The surface this antibody covered was a stretch of β-strand with helices on either side. It belongs to a GIY-YIG nuclease family protein from Gammaproteobacteria, and our binder was an Fv, the paired heavy and light variable domains. Every structure here was computed, and every verdict on binding was a prediction from the modelled interface, with nothing measured.

The target: MTRRKANQYFHVYILVSQSAESVVKVGKANNLSRTRSLARMGYAGRHDWSHIASFPMNSNHEALALESLVIAKLSNQGYKLPRMSWTNLINGKPSYADECFSCSAEHAITVANEMASLIEQHI

The starting antibody: VH: EVQLVESGGDLVKPGGSLKLSCAASGFTFKAFHMSWVRQTPDKRLEWVATIRNKGNKTYYPDTVKGRFTISRDNAKNTLYLQMSSLKSEDTAMYYCTRVFGLSLGFPGPFDYWGQGTSVTVSS VL: NIMMTQSPSSLAVSAGEKVTMNCKSSQSLFNEVLDENALAWYQQKPGQSPKLLIYWADKRHSGVPDRFTGSGSGTDFTLTISSVQTEDLAVYYCHQSLEADKITFGGGTKLEIK

Predicted structure:
Amino acid sequence: MTRRKANQYFHVYILVSQSAESVVKVGKANNLSRTRSLARMGYAGRHDWSHIASFPMNSNHEALALESLVIAKLSNQGYKLPRMSWTNLINGKPSYADECFSCSAEHAITVANEMASLIEQHI
Amino acid sequence: EVQLVESGGDLVKPGGSLKLSCAASGFTFKAFHMSWVRQTPDKRLEWVATIRNKGNKTYYPDTVKGRFTISRDNAKNTLYLQMSSLKSEDTAMYYCTRVFGLSLGFPGPFDYWGQGTSVTVSS
Amino acid sequence: NIMMTQSPSSLAVSAGEKVTMNCKSSQSLFNEVLDENALAWYQQKPGQSPKLLIYWADKRHSGVPDRFTGSGSGTDFTLTISSVQTEDLAVYYCHQSLEADKITFGGGTKLEIK
């Protein structure tokens, strides 16, 4: 993957926070400064988000499909954490986090790779 | 626990062929990209080949391209390296490795390594 | 190919001392897609296979003691062991994985305990 190809993709990403207990975030973005931004904002009250996987997709629709599959699978397995309120440190405003999971980074990677393979099969 | 067990290393003459195997257990093998890395007698590490989780794409350095073929059987949880046209500089310990955090198009580090199988190419 | 140069080639320290070793790449390892540097550190103890210590330049792999710290960016990277233990005797390798078909390792730094 090169810099020029990166500018042409929508990305589904998986982040991990290693503070006290493993917390995984699943999201999508069309620019990949996302990891640094989330840590600076204090997303879900955490400042140590690190990037563990990214899945470039050719369209926003495909990125939404993959993100939705990963979220649905992890939620169905019982890993979805309750909605969390947090304070955005950049703008001082309250916000919510809905896409956080209590599974390990390895499990999240496993699910994401399986869902990505399903998307490739149907495309 | 993640286990990677290599086999098939042997003493072969220059120009010969050899097929290495790696039996994987303790994780969802089909969800992960896999690699071979070798360690030469002078202790240098050299990447040899990578195969994606579905087996649909492979990568090689120029030093082995055209001579080595990486493959996998996801039903048997087994990784292979077919080596042909062997040269004395192919003498090494060959490690089976798992790729951590890899997404489509982005290589990750090698988070688990087997114990290796020894290949000696000598007249 | 991206050249990876490690220094020093070897060093010896007493238990409890701080150790710093360096890895330099011939070009930037910053991956704009991941917003991370594609640099990892491995530990190889005598008679063992390599073990991942640090990924994305400064992230500790699971189970790695916090005395191991990775730092740096771009072309210059450092592995630091804050208080060396006797079990840290090993060769340490850096590894770049910026592109899927151009993966290279440094030549290693051998750490000995006096």

Numbering runs sequentially along each chain. I will call antibody residues heavy or light; any residue without that label is the target's. At the outset, the heavy chain lay along the helix bearing Glu106, Ile109 and Glu120, while the light chain met Ser33 and the strand at Ser50 and His51.

## Step 1: Smaller side chains

Grafting heavy S103G + light L34A + light W56F onto the starting design loosened its predicted grip. Light Leu34 had rested against His51, and light Trp56 had hydrogen-bonded to that residue's backbone. Their replacements only grazed it, probably because alanine is short and phenylalanine lacks tryptophan's NH donor. Heavy position 103 made little contact either way.

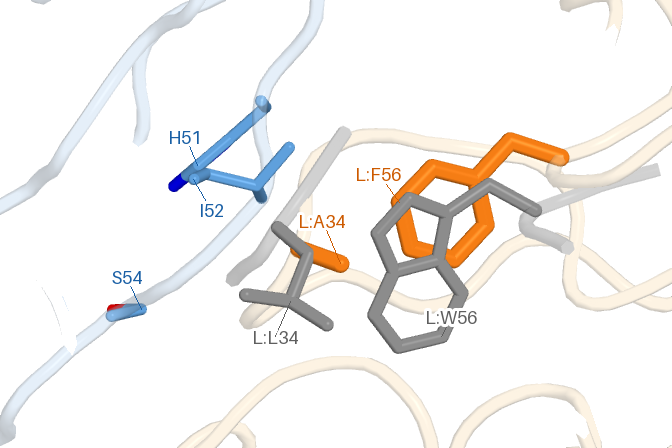
Light L34A and W56F near His51, Ile52 and Ser54, with old side chains gray, new ones orange and target residues blue. In every panel, a dashed line is a polar contact in that particular model; the description keeps to bonds found in a majority of the models.

## Step 2: Heavy position 31

When heavy A31S was introduced, predicted binding improved, giving a new running best. The serine stayed against Thr110, although alanine's backbone hydrogen bond to Asn113 disappeared. The benefit may have been indirect: heavy Leu104 gained a backbone pairing with Ser54, and light Val33 paired with Ser33 and met Tyr9.

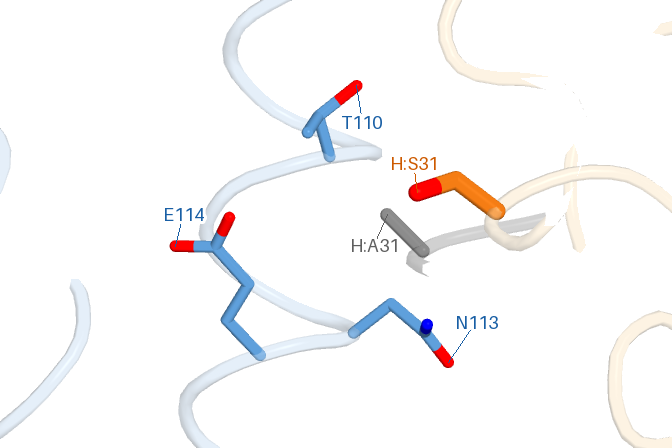
Heavy A31S beside Thr110, Asn113 and Glu114.

## Step 3: Heavy CDR3 and light CDR1

Swapping in heavy L104E + heavy F106Y + light V33L made a stronger predicted binder, and we kept all three. Light Leu33 preserved valine's contacts and also reached Leu32, a natural partner for a longer hydrophobic side chain. Heavy Glu104 retained the pairing with Ser54, which needs only backbone, and heavy Tyr106 just brushed Met1. Heavy Ser31 and Leu102 also settled against Asn113.

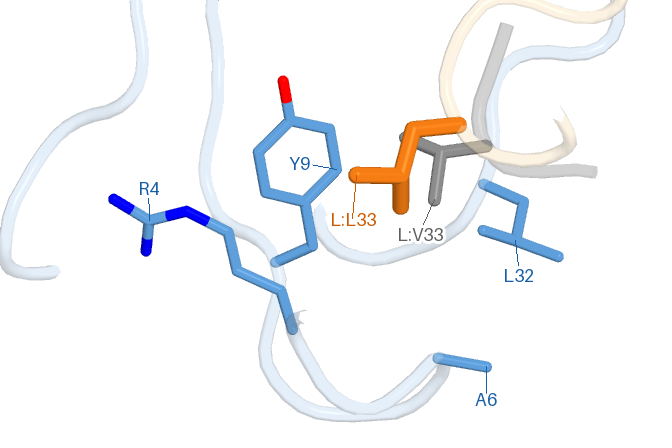
Light V33L among Arg4, Ala6, Tyr9 and Leu32.

## Step 4: Two charges and a ring

Grafting on heavy K54E + heavy R98H + light W56N weakened the modelled grip, so the running best stood. Heavy Lys54 and Arg98 had formed salt bridges with Glu120 and Glu106. Glutamate has the wrong charge for that job, histidine is short and mostly neutral, and the bridges vanished. Light Asn56 hydrogen-bonded to Ser50 and the His51 backbone but lacked tryptophan's broad contact with His51.

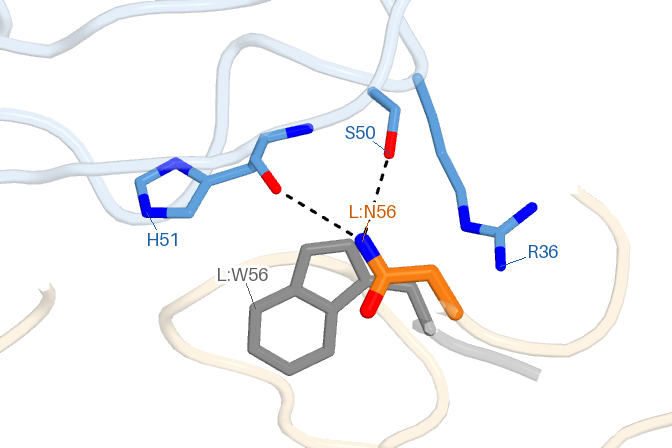
Light W56N near Arg36, Ser50 and His51.

## Step 5: Along the strand

When heavy R98K + heavy L102M + heavy S103T + light K59L went in, predicted binding fell sharply, and we discarded them. Heavy Met102 reproduced leucine's contacts, heavy Thr103 added a hydrogen bond to Ser54, and light Leu59 stayed against Ser50. But heavy Lys98, though still positive, lost Glu106. I suspect arginine's reach mattered, although the light CDR1 also lost hydrogen bonds to Ser33 and Thr35.

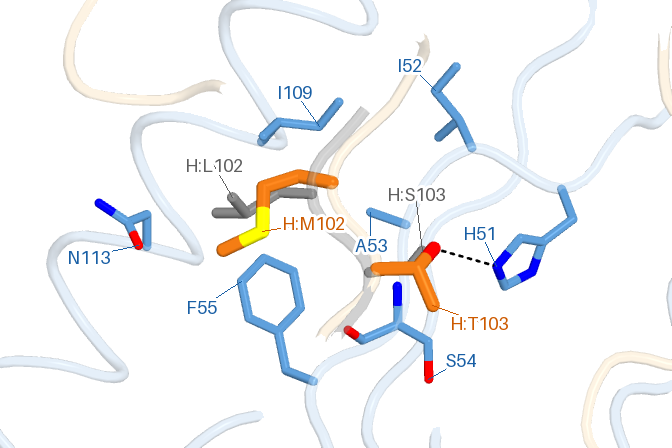
Heavy L102M and S103T beside the His51 to Phe55 stretch, Ile109 and Asn113.

## Step 6: Light CDR1 and CDR2

Swapping in light E32N + light W56H + light K59E left a far weaker predicted binder, which we dropped. The model could not place it reliably, so its contacts cannot explain the result. Beforehand, light Glu32 had been marginal, light Lys59 had sat against Ser50 near the like-charged Arg36, and light Trp56 had engaged Arg36 and His51. Losing that large ring was one possible cause.

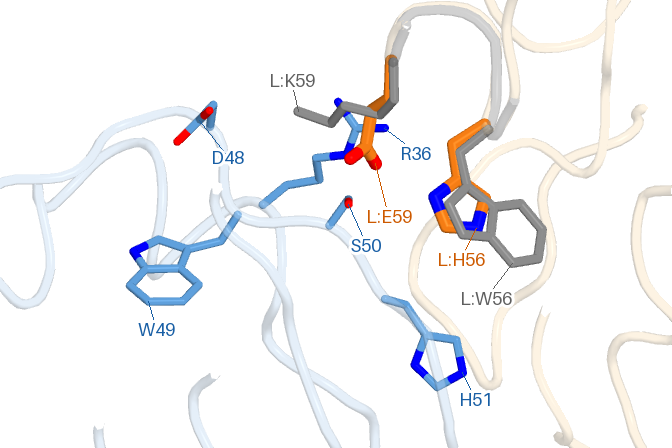
Light K59E and W56H, laid onto the earlier design's pose, near Arg36, Asp48, Ser50 and His51.

## Step 7: Across three loops

Grafting on heavy F32Y + light L33P + light D58V + light K59Q loosened the predicted hold and shifted the pose, so none was kept. Proline has no backbone NH, which may explain why light position 33 lost its pairing with Ser33. Light Val58 could not keep aspartate's salt bridge to Arg36. Heavy Tyr32 traded Glu106 and Ile109 for Thr110, while light Gln59 added a hydrogen bond to Ser50.

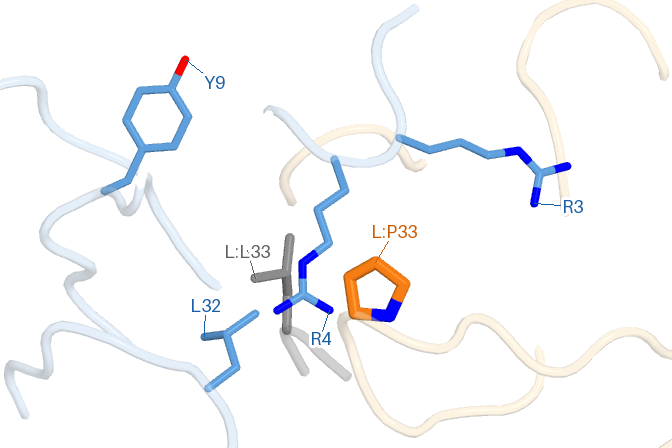
Light L33P near Arg3, Arg4, Tyr9 and Leu32.

## Step 8: The light chain's periphery

When light N31D + light E32T + light H61Y were introduced, modelled binding rose, and this became the running best. The contacts offered little explanation. Light Asp31 and Thr32 had no stable partner, and light Tyr61 only skimmed Gln18. Elsewhere gains and losses were mixed, with heavy Phe100 reaching Ala105 and light Leu33 leaving Tyr9.

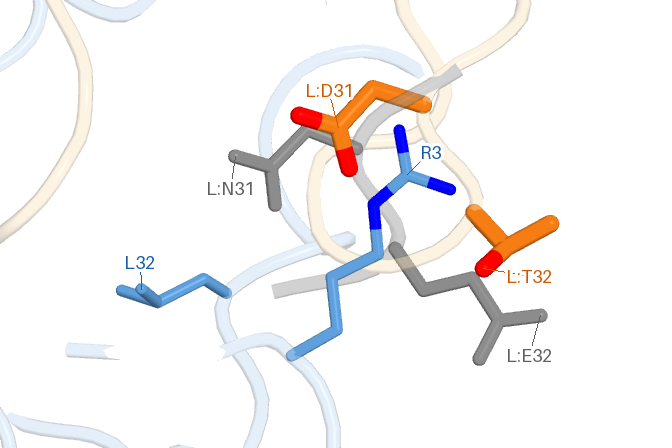
Light E32T and N31D near Arg3 and Leu32.

## Step 9: Heavy position 100

Swapping in heavy F100Y gave a stronger predicted binder, and we carried it forward. Tyrosine lay against Ile52 and Ala105 just as phenylalanine had, so an aromatic ring seemed to suit this hydrophobic patch. The hydroxyl found no evident partner, and light Asp35 lost a backbone hydrogen bond to Arg36, leaving the gain unexplained.

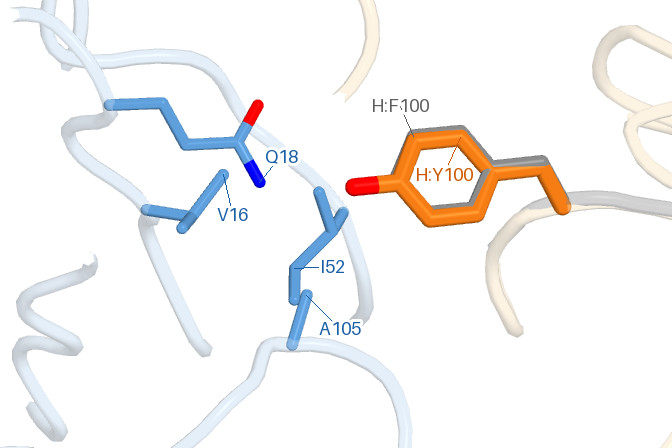
Heavy F100Y among Val16, Gln18, Ile52 and Ala105.

## Step 10: Facing the helix

Grafting on heavy F32L + heavy K54H + light T32Y greatly loosened the predicted grip, and the running best stayed. Heavy Leu32 kept Ile109 but lost phenylalanine's contact with Glu106. Heavy His54 gave up the salt bridge to Glu120, as glutamate had earlier, suggesting a need for a long, positive side chain. Light position 32 remained unengaged.

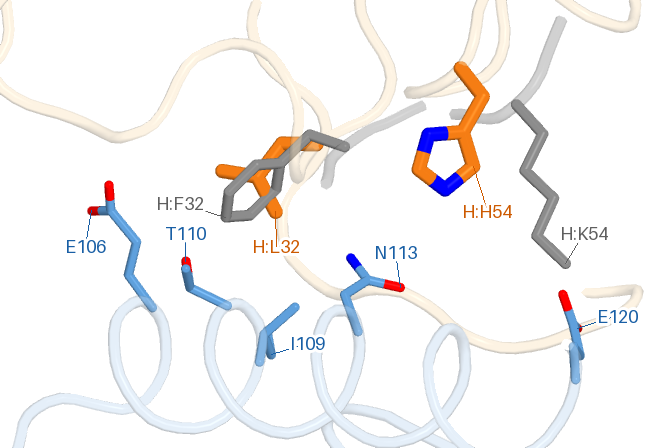
Heavy F32L and K54H near Glu106, Ile109, Asn113 and Glu120.

## Step 11: Heavy position 105

When heavy G105L was introduced, predicted binding improved, and we kept it. Glycine had made no lasting contact. Leucine nestled against Met1, Ala6 and His11, and its backbone hydrogen-bonded to Arg3, so it probably filled unused space by the target's N-terminus. Heavy Tyr106 also gained a hydrogen bond to the Ala53 backbone, although heavy Ser103 lost its bond to His51.

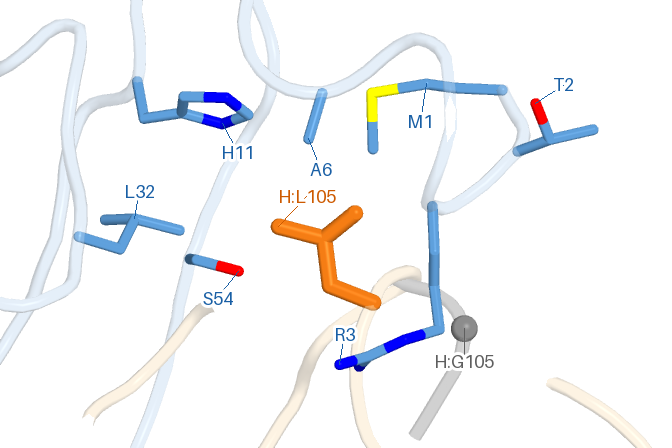
Heavy G105L surrounded by Met1, Arg3, Ala6 and His11.

## Step 12: Heavy CDR3 and light framework

Swapping in heavy L102A + heavy L105E + heavy Y106I + light Y55H produced a much weaker predicted binder, which we set aside. Heavy Leu102 had lain against Phe55, Ile109 and Asn113; alanine lost that packing and the backbone pairing with Ser54. Heavy Ile106 let go of His51 and Ala53, and light His55 lost tyrosine's hydrogen bonds to Gln18 and Ser50. Heavy Glu105 kept much of leucine's footprint, so the other changes looked likelier causes.

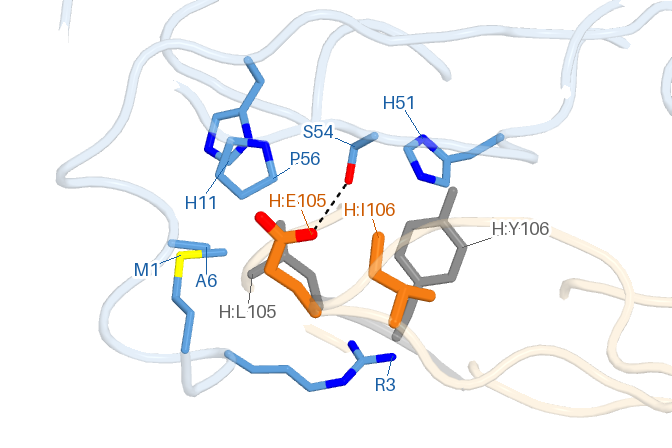
Heavy L105E and Y106I near Met1, Arg3, His51, Ser54 and Pro56.

## Step 13: Both CDR1 loops and light CDR3

Grafting on heavy K30N + light F30L + light L34V + light E99R tightened the predicted grip, making a new running best. Heavy Asn30 formed a backbone hydrogen bond to Asn113, which lysine had only brushed. Light Val34 kept His51 but lost Leu32, and light position 30 stayed out of contact. Light Arg99 came against Arg3 despite their like charges, while the salt bridge to Arg36 passed from light Asp58 to light Asp35. No single change could claim the credit.

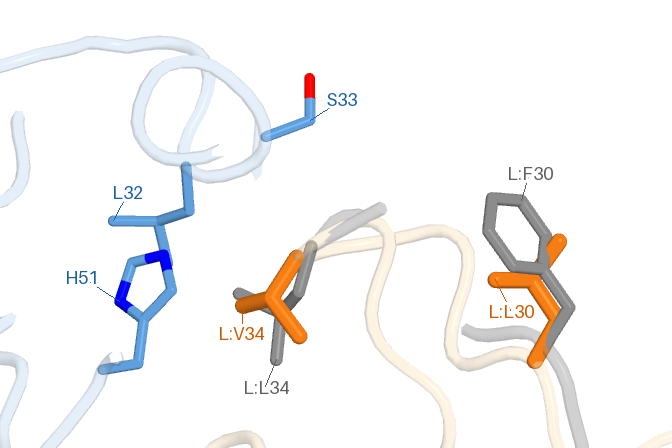
Light L34V and F30L near Leu32, Ser33 and His51.

## Step 14: Heavy CDR3 and light position 31

When heavy L102N + heavy Y106L + light D31Y went in, predicted binding dropped steeply, and we rejected them. Heavy Asn102 kept the backbone pairing with Ile52 and Ser54 but lost the side-chain packing, suggesting that pairing alone was not enough. Heavy Leu106 touched Ala53 and Ser54 but lacked tyrosine's hydrogen bond and His51 contact. Light Asp31 had by now formed a salt bridge with Arg3, which tyrosine could not replace.

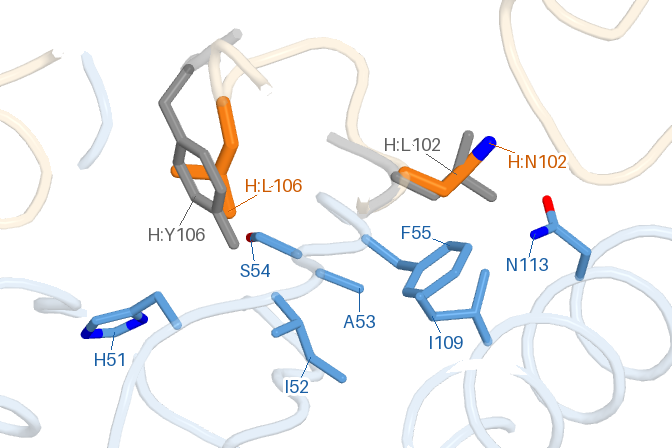
Heavy L102N and Y106L beside His51, Ile52, Ala53, Ser54, Phe55, Ile109 and Asn113.

## What the target wants

The best design overall came from step 13. It was predicted to bind far better than the start, with a confidently modelled interface.

Its sequence: VH: EVQLVESGGDLVKPGGSLKLSCAASGFTFNSFHMSWVRQTPDKRLEWVATIRNKGNKTYYPDTVKGRFTISRDNAKNTLYLQMSSLKSEDTAMYYCTRVYGLSELYPGPFDYWGQGTSVTVSS VL: NIMMTQSPSSLAVSAGEKVTMNCKSSQSLLDTLVDENALAWYQQKPGQSPKLLIYWADKRYSGVPDRFTGSGSGTDFTLTISSVQTEDLAVYYCHQSLRADKITFGGGTKLEIK

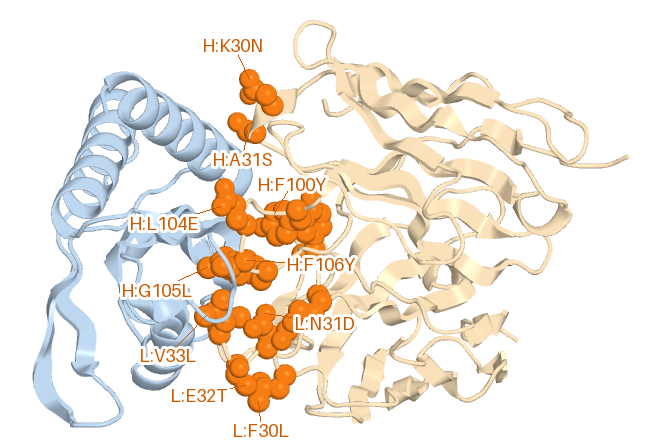
The whole final complex, with the target pale blue, the binder pale orange and side chains that differ from the start as orange spheres.

The predictions favored a heavy CDR3 that paired its backbone with Ile52 and Ser54 and filled the surrounding surface: leucine at heavy 102 against Phe55 and Ile109, leucine at heavy 105 by the N-terminus, and tyrosines at heavy 100 and 106. Along the helix, they favored heavy Ser31 and Phe32, with heavy Arg98 and Lys54 answering Glu106 and Glu120. On the light chain, they favored Tyr55 and Trp56 at the strand, a backbone NH at position 33, and acidic side chains at 31, 35 and 36 facing the target's Arg3 and Arg36.

The patterns to avoid were small or polar residues at heavy 102, smaller rings or asparagine at light 56, and replacements that broke the heavy chain's salt bridges. Only heavy A31S, F100Y and G105L were tested alone, so the remaining preferences are inferences from grouped changes and modelled contacts.